The binding site on this nuclear transport factor 2 family protein, from Gammaproteobacteria, poses a problem of mixed chemistry. Methionines, leucines and other nonpolar residues lie beside glutamates and exposed backbone groups. Covering nonpolar surface is generally favorable, but taking water away from a polar group has a cost unless the binder supplies a new partner for it.

The target sequence is: MSDEAKIRKIMELYTIGTYEGDANKLHQSFHPKAVMNGYLMGELMIATPDPFIEEMCKAPIKNATTDYKGEITYIDIAGKVATVILKEIGFPGGLSFTNYFHLIDDGSGWKIISKAFNSTP

The starting design, a helical minibinder of 94 residues, is: SREEEILRALERFIDKATNPRAREELAAFEWLVQMVFRAKRRSGGSSRARRENLAELIRRNGAEAAERLREVFSDEERRAFRRLLADVAEEVMR

A model of the two together, with the target as the first chain:
Amino acid sequence: MSDEAKIRKIMELYTIGTYEGDANKLHQSFHPKAVMNGYLMGELMIATPDPFIEEMCKAPIKNATTDYKGEITYIDIAGKVATVILKEIGFPGGLSFTNYFHLIDDGSGWKIISKAFNSTP
Amino acid sequence: SREEEILRALERFIDKATNPRAREELAAFEWLVQMVFRAKRRSGGSSRARRENLAELIRRNGAEAAERLREVFSDEERRAFRRLLADVAEEVMR
Repeated sequence: MSDEAKIRKIMELYTIGTYEGDANKLHQSFHPKAVMNGYLMGELMIATPDPFIEEMCKAPIKNATTDYKGEITYIDIAGKVATVILKEIGFPGGLSFTNYFHLIDDGSGWKIISKAFNSTP
Repeated sequence: SREEEILRALERFIDKATNPRAREELAAFEWLVQMVFRAKRRSGGSSRARRENLAELIRRNGAEAAERLREVFSDEERRAFRRLLADVAEEVMR
């Protein structure tokens, strides 16, 4: 399996895990030392994946809508690091997100090491 | 906390709803409220303009949900939902 195919599988764990509120899939997509920073409705968030995973599990998107969709609009691989841009739409409240991911293969497989995001609104 | 009290009240409201469409609409609203509270908590001291924007997002989405559920809400449910909307908006502005 190519590195691109492996990275796309990680992004699948992320999007399916987010939609279903599946902590196992979300944890599998993130590196244990990953960071997750960005702007949520204009408010700065400097954090890690754990609070995000907890909130998605408490209030799964699948219980609120079937409109959620993630689309990779950019992928670039340089050796054992990669960048992915993922656009997410169809959240409740008309929210959408642009996510700038960095992934790394530290020898244990590809994982998300950083997510920088911005919501609209 | 007040946020937890509001979310718990909303969850009880959802649990009592027997109409599947009402449960879906209320779950979508609950999801949004949870995200707005998270945004507010992270800011700590958000500007007044930002708090007003968050409160307006809640009011608009709450009003839209209430309108979509107009024929399935009892008068009691409609009044209770309006109270929840006011509670959320008030807490966002604090």

The binder lays its second helix across the site, with support from the following loop and the third helix. Each candidate is made by mutating the best design so far, called the incumbent. All structures, and all verdicts on whether binding strengthens, weakens or holds, are computed rather than measured.

The first candidate combines A28V, W31I, L32Y and Q34F, and predicted affinity decreases sharply. All four positions lie in the second helix. In the starting design, W31 nestles among target M56, A59, I61, F91, P92 and L95 and forms a hydrogen bond to the backbone of A59. Binder A28 and L32 rest on target P92 and G93, respectively, while Q34 only grazes the surface. The mutant cannot be placed reliably on the target, and the loss cannot be assigned to any one mutation. The starting design remains the incumbent.

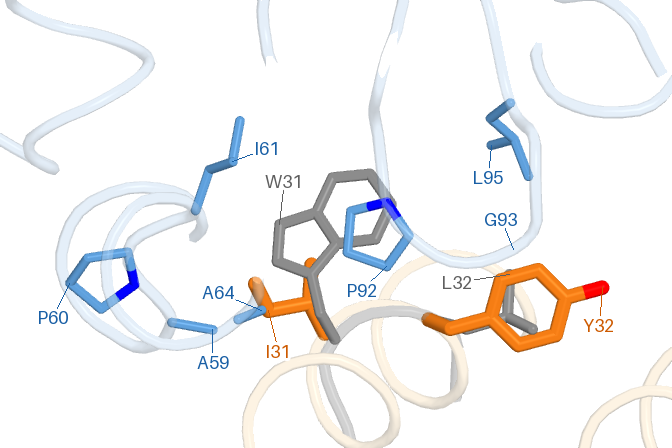
W31I and L32Y are laid onto the earlier pose near target A59, I61, P92, G93 and L95, with old side chains in gray, new ones in orange and target residues in blue. These views use one predicted model apiece and draw its polar contacts as dashes; the discussion ignores those that don't recur across predictions.

M35L, one helical turn beyond W31, ranks worse. The methionine lies against E55 and M56 in a target helix, whereas the leucine variant has no well-defined binding mode. Both side chains are nonpolar and similar in size, so shape is the likely issue: a flexible, unbranched chain may fit where a forked one cannot.

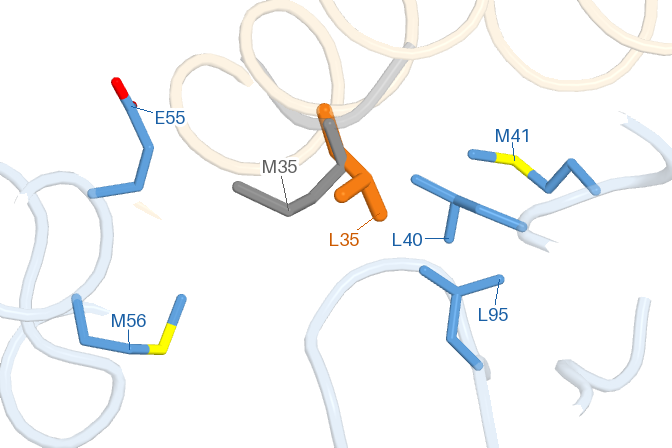
M35L is shown with target L40, M41, E55, M56 and L95.

With E24F, predicted affinity is essentially unchanged. The glutamate, early in the second helix, only skims target N63 and A64. Phenylalanine settles against both and reaches T65, while binder L57 loses its contact with target M41. The added contact at this largely polar edge brings no net benefit, and E24 stays.

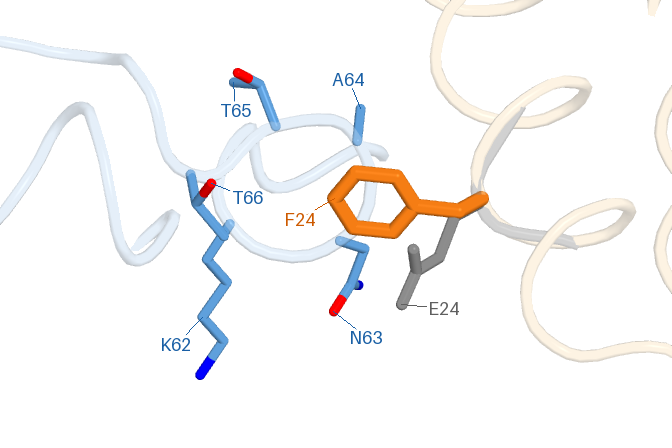
E24F is shown beside target N63, A64 and T65.

The calculation disfavors R41N. At the end of the binder's second helix, R41 forms a salt bridge with target E55. Asparagine is shorter and neutral, and it keeps no consistent contact with the target. The loss of charge and reach plausibly explains the result.

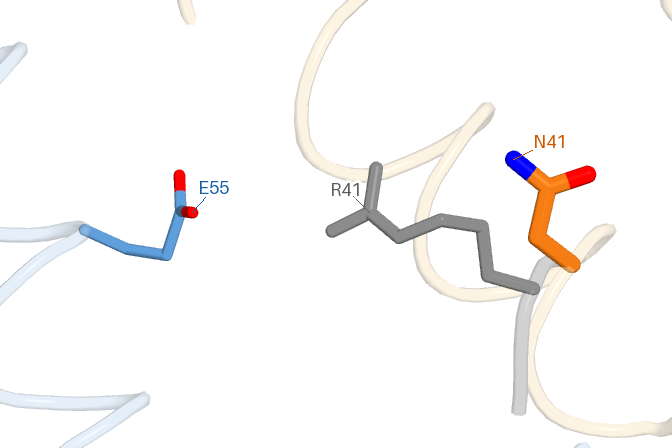
R41N is shown with target E55.

A39Q lowers predicted affinity. The alanine, late in the second helix, fits against L40 and E43 in the target's strands. Glutamine keeps these partners, adds target M41 and hydrogen bonds to the backbone of L40. However, binder M35 parts from target M56, and binder R38 from target L40 and M45. The larger side chain seems to make its own contacts at the expense of its neighbors, which shows why a mutation must be judged across the whole interface.

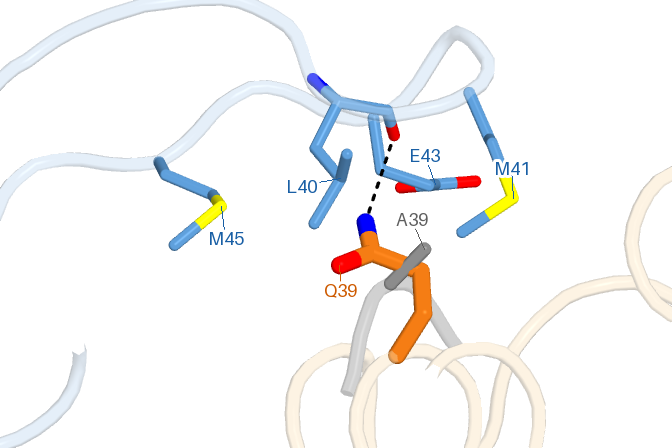
A39Q is shown among target L40, M41, E43 and M45.

The next candidate, W31L, ranks far worse. No dependable bound arrangement emerges once the tryptophan is gone. Leucine is hydrophobic too, but it probably cannot span the pocket from target M56 and I61 to F91, P92 and L95 as the broad indole ring does, and its side chain cannot donate a hydrogen bond. Replacing W31 may therefore have contributed to the first candidate's result, although isoleucine was not tested alone.

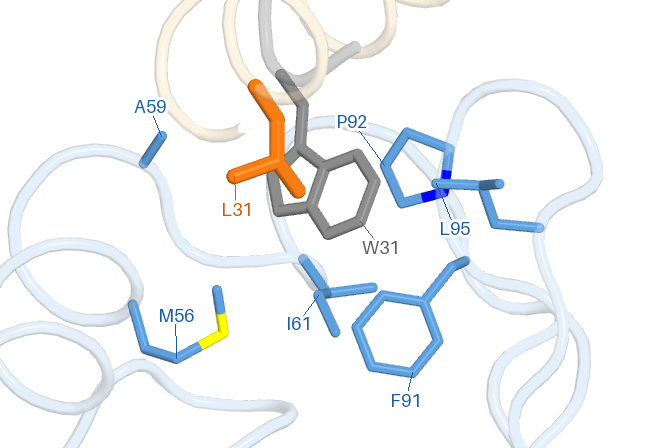
W31L is shown with target M56, A59, I61, F91, P92 and L95.

R38L increases predicted affinity. In the second helix, the arginine lies across target L40 and M45 and forms a salt bridge with E55. Leucine retains the nonpolar partners and gives up the bridge. Elsewhere, binder Q34 gains a hydrogen bond to target E55 and binder A27 reaches target N63, while binder L32 leaves target G93 and binder R50 loses its hydrogen bond to the backbone of target G42. A reasonable inference is that leucine covers the nonpolar patch without the cost of partly burying a charge, and that E55 is adequately served by binder Q34 and R41. This candidate becomes the incumbent.

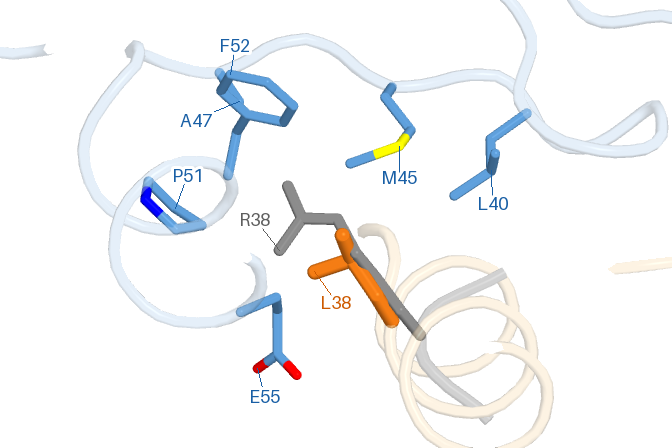
R38L is shown near target L40, M45, P51 and E55.

E30W, made with L38 in place, is disfavored. The glutamate in the second helix scarcely reaches target A59, and tryptophan makes fuller contact with it. Binder W31 recovers the hydrogen bond to A59 seen in the starting design, and binder L32 meets target L95. In exchange, binder A27 and M35 lose target N63 and E55, respectively. These mixed changes do not clearly explain the decline, and E30 is retained.

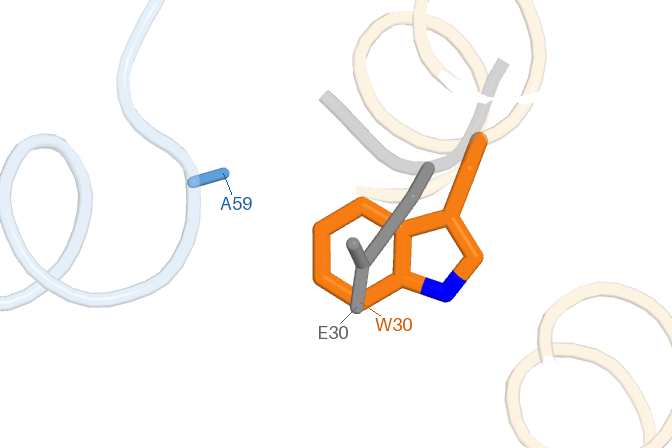
E30W is shown beside target A59.

Predicted affinity falls steeply with A39M. The methionine touches target L40 and M41, where alanine touched L40 and E43. Binder L38 trades target L40 for E55, binder Q34 loses a hydrogen bond to the backbone of E55, and binder A27 leaves target N63. New contacts from binder L32 and R42 evidently do not compensate. As with glutamine, a long side chain at position 39 appears to pry residue 38 away from target L40.

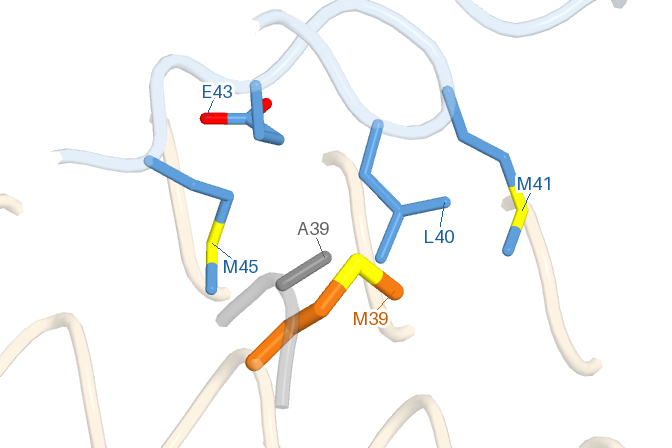
A39M is shown with target L40, M41, E43 and M45.

A candidate carrying E24N, A28V, A39G and R42S is strongly disfavored. Binder N24 remains marginal to the interface, V28 touches target A64 as well as P92, and S42, in the loop, meets target M45 and forms a main-chain hydrogen bond with I46. G39, however, keeps only a faint touch on the target's strands, and the binder again loses the contacts of L38 with target L40, Q34 with the E55 backbone and A27 with N63. This candidate alone cannot show which mutation is responsible.

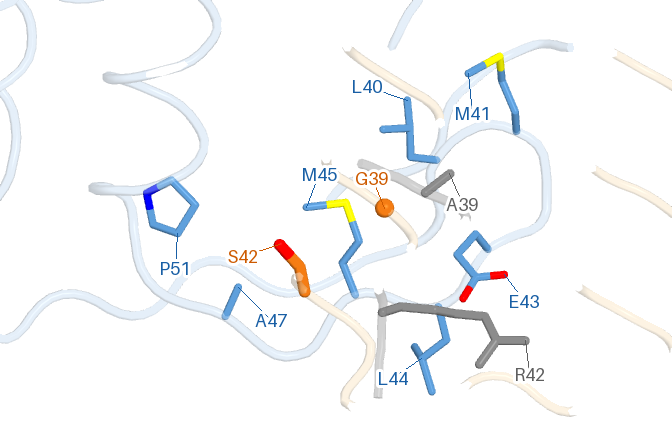
R42S and A39G are shown near target L40, M41, E43, L44 and M45.

A39G by itself also ranks far worse, so it could account for much of the preceding loss. Without the methyl group, close contact with target L40 and E43 fades. Binder Q34 loses its hydrogen bond to the target E55 backbone, and binder R50 exchanges a salt bridge with target E43 for a hydrogen bond to the G42 backbone. Glycine also tends to destabilize helices. Taken with the glutamine and methionine results, this suggests a space that alanine fills with little room to spare.

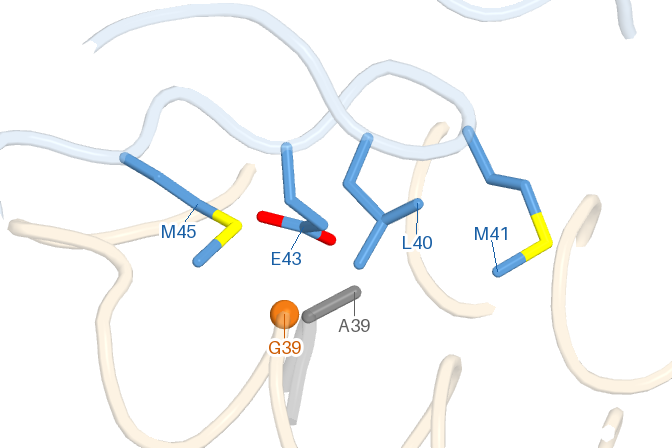
A39G is shown against target L40, M41, E43 and M45.

E24D causes a large decrease in predicted affinity. Aspartate preserves the charge and, like glutamate, only brushes target N63 and A64. Binder A27 loses target N63 and binder Q34 loses its bond to the E55 backbone, while binder R50 gains contact with target G42. The contacts at position 24 do not explain so large an effect. Aspartate's weaker helix-forming tendency is a possible cause, consistent with the tolerance of phenylalanine there.

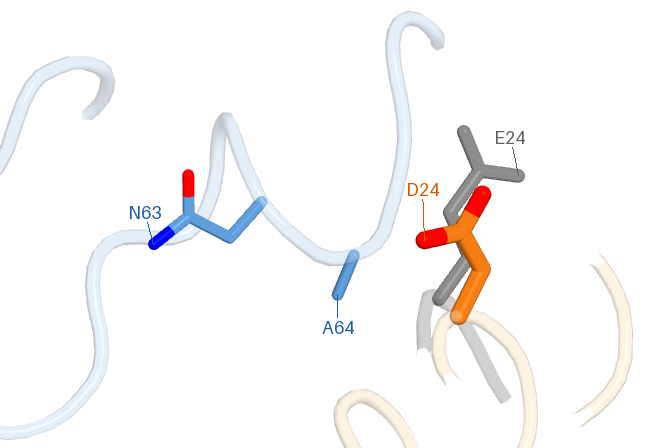
E24D is shown beside target N63 and A64.

Together, E30T, L38P, R41Y and R50N rank far below the incumbent. The calculation finds no convincing placement for this candidate. Binder E30 was peripheral, but L38 covered target L40 and M45, and R41 and R50 formed salt bridges with target E55 and E43, respectively. Proline lacks the backbone NH used in helical hydrogen bonding and may distort the second helix, though its effect cannot be separated from the others.

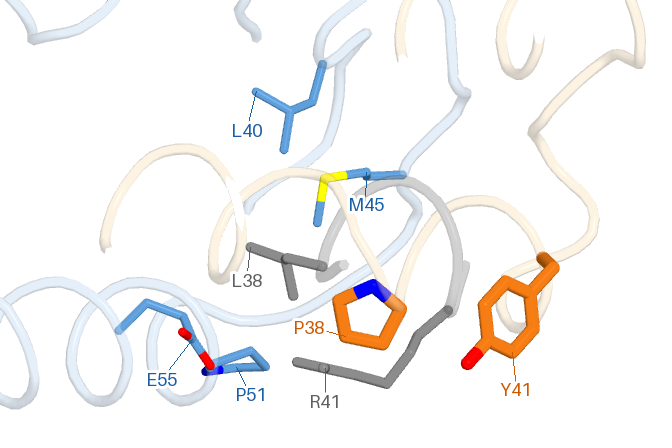
L38P and R41Y are laid onto the earlier pose near target L40, M45, P51 and E55.

A28G is favored by the calculation. Alanine rests on target P92, whereas glycine makes only glancing contact with P92 and A64, and no new contact explains the gain. Removing the methyl group may let the helix sit more comfortably against the target loop. Valine at this position appeared only alongside other mutations, so it offers no clean test of that idea. The same substitution thus has opposite effects at binder positions 28 and 39, and G28 joins L38 in the incumbent.

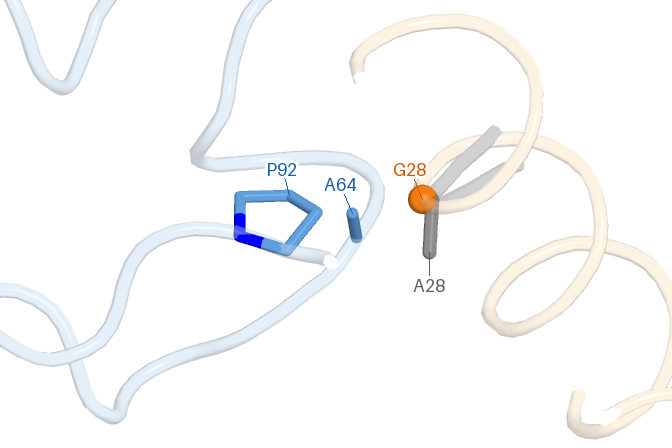
A28G is shown with target A64 and P92.

L38M ranks about level with the incumbent. Leucine covers target L40 and M45, while methionine lies against M45, P51 and E55, and binder S43 gains a hydrogen bond to target E43. Position 38 seems able to use either nonpolar side chain, in contrast to position 35, where the two were not interchangeable. L38 is kept.

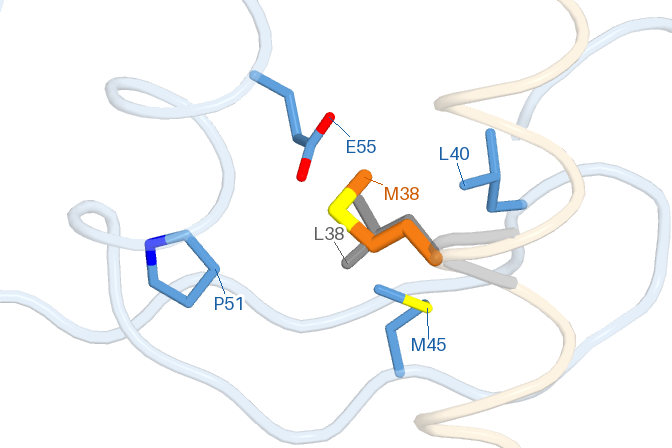
L38M is shown among target L40, M45, P51 and E55.

R50A leaves predicted affinity much as it was. The arginine extends from the third helix to form a salt bridge with target E43, which alanine hardly reaches. An exposed ion pair can contribute little because water already stabilizes both charges, and that may be the case here. The comparison with R41N suggests that salt bridges differ in value even within one interface. The incumbent keeps R50.

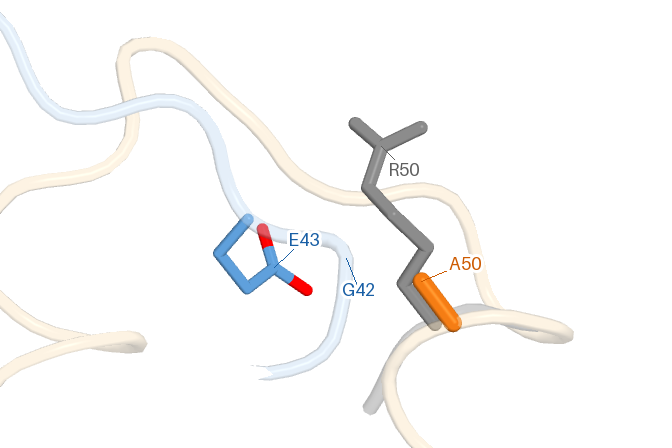
R50A is shown near target G42 and E43.

With Q34R, predicted affinity increases. The glutamine in the second helix hydrogen bonds to both the side chain and the backbone of target E55. Arginine instead forms a salt bridge with E55 and lies along both that residue and target K58. The new ion pair appears to outweigh the nearby positive charge of K58 and the loss of contact between binder M35 and target M56. It also restores an arginine partner for E55 while leaving position 38 nonpolar. R34 is carried forward with G28 and L38.

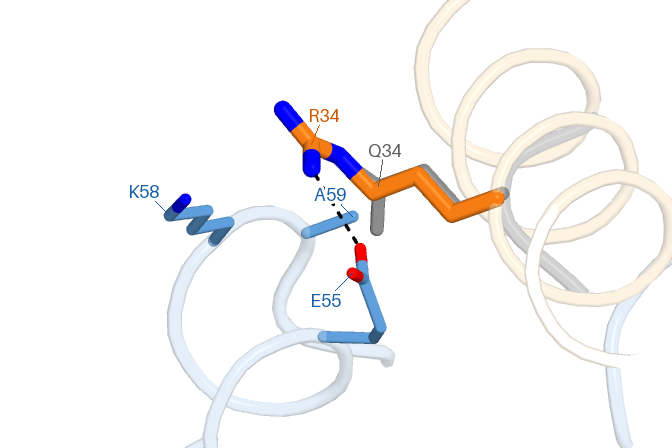
Q34R is shown with target E55, K58 and A59.

The combination of A17V, A27H, L54H and L57F ranks better. Binder position 17, in a loop, has no lasting target contact before or after, and H27 touches target N63 and A64 as alanine did. In the third helix, H54 keeps leucine's contacts with target M41 and E43 and adds a hydrogen bond to the M41 backbone, while F57 reaches target L95 as well as M41. Binder L32 gains target P92 and G93, binder S43 forms a main-chain hydrogen bond with target L44, and binder M35 loses target E55. Fuller coverage around target M41 is a plausible explanation, but no mutation is tested alone. All four pass into the incumbent.

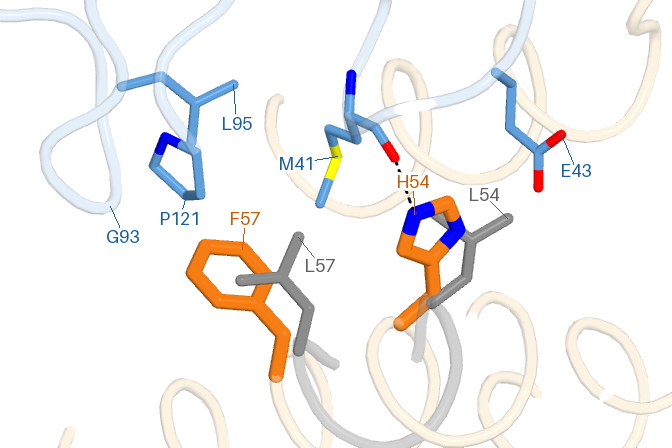
L57F and L54H are shown near target M41, E43, G93, L95 and P121.

This incumbent is the best design overall. It carries A17V, A27H, A28G, Q34R, R38L, L54H and L57F, ranks far better than the starting design, and has a confidently predicted interface.

Its sequence is: SREEEILRALERFIDKVTNPRAREELHGFEWLVRMVFLAKRRSGGSSRARRENHAEFIRRNGAEAAERLREVFSDEERRAFRRLLADVAEEVMR

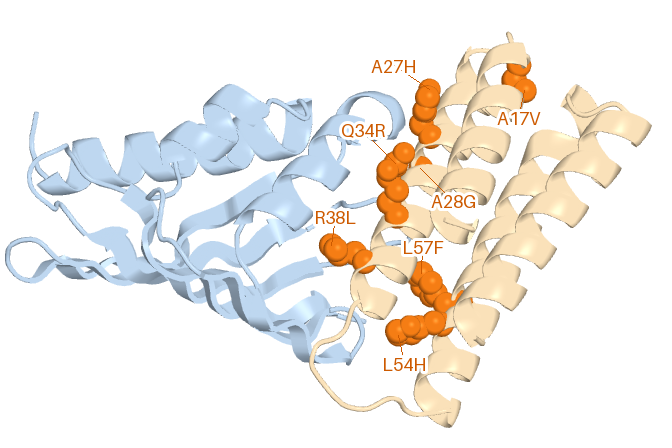
The whole final complex is shown with the target in pale blue, the binder in pale orange and the side chains that differ from the start as orange spheres.

Against this target, the predictions favor a helix with a closely fitted nonpolar face. On the binder, that means tryptophan at 31 for the pocket around target M56, I61 and F91, methionine at 35, leucine or methionine at 38 over target M45, and alanine at 39 against target L40 and E43. Glycine is preferred to alanine at binder position 28, opposite target P92. Arginines at binder positions 34 and 41 complement target E55, whereas the salt bridge from position 50 appears dispensable. Histidines at 27 and 54 and phenylalanine at 57 line the rest of the interface, although they are supported only as a group, together with V17.

The predictions disfavor leucine at binder position 31 or 35, asparagine at 41, and either glycine or a long side chain at 39. They also disfavor tryptophan at 30 and aspartate at 24, even though both positions lie at the margin, and proline within the binding helix is best avoided on general grounds. Added contacts are expected to help only when the helix as a whole still fits the site.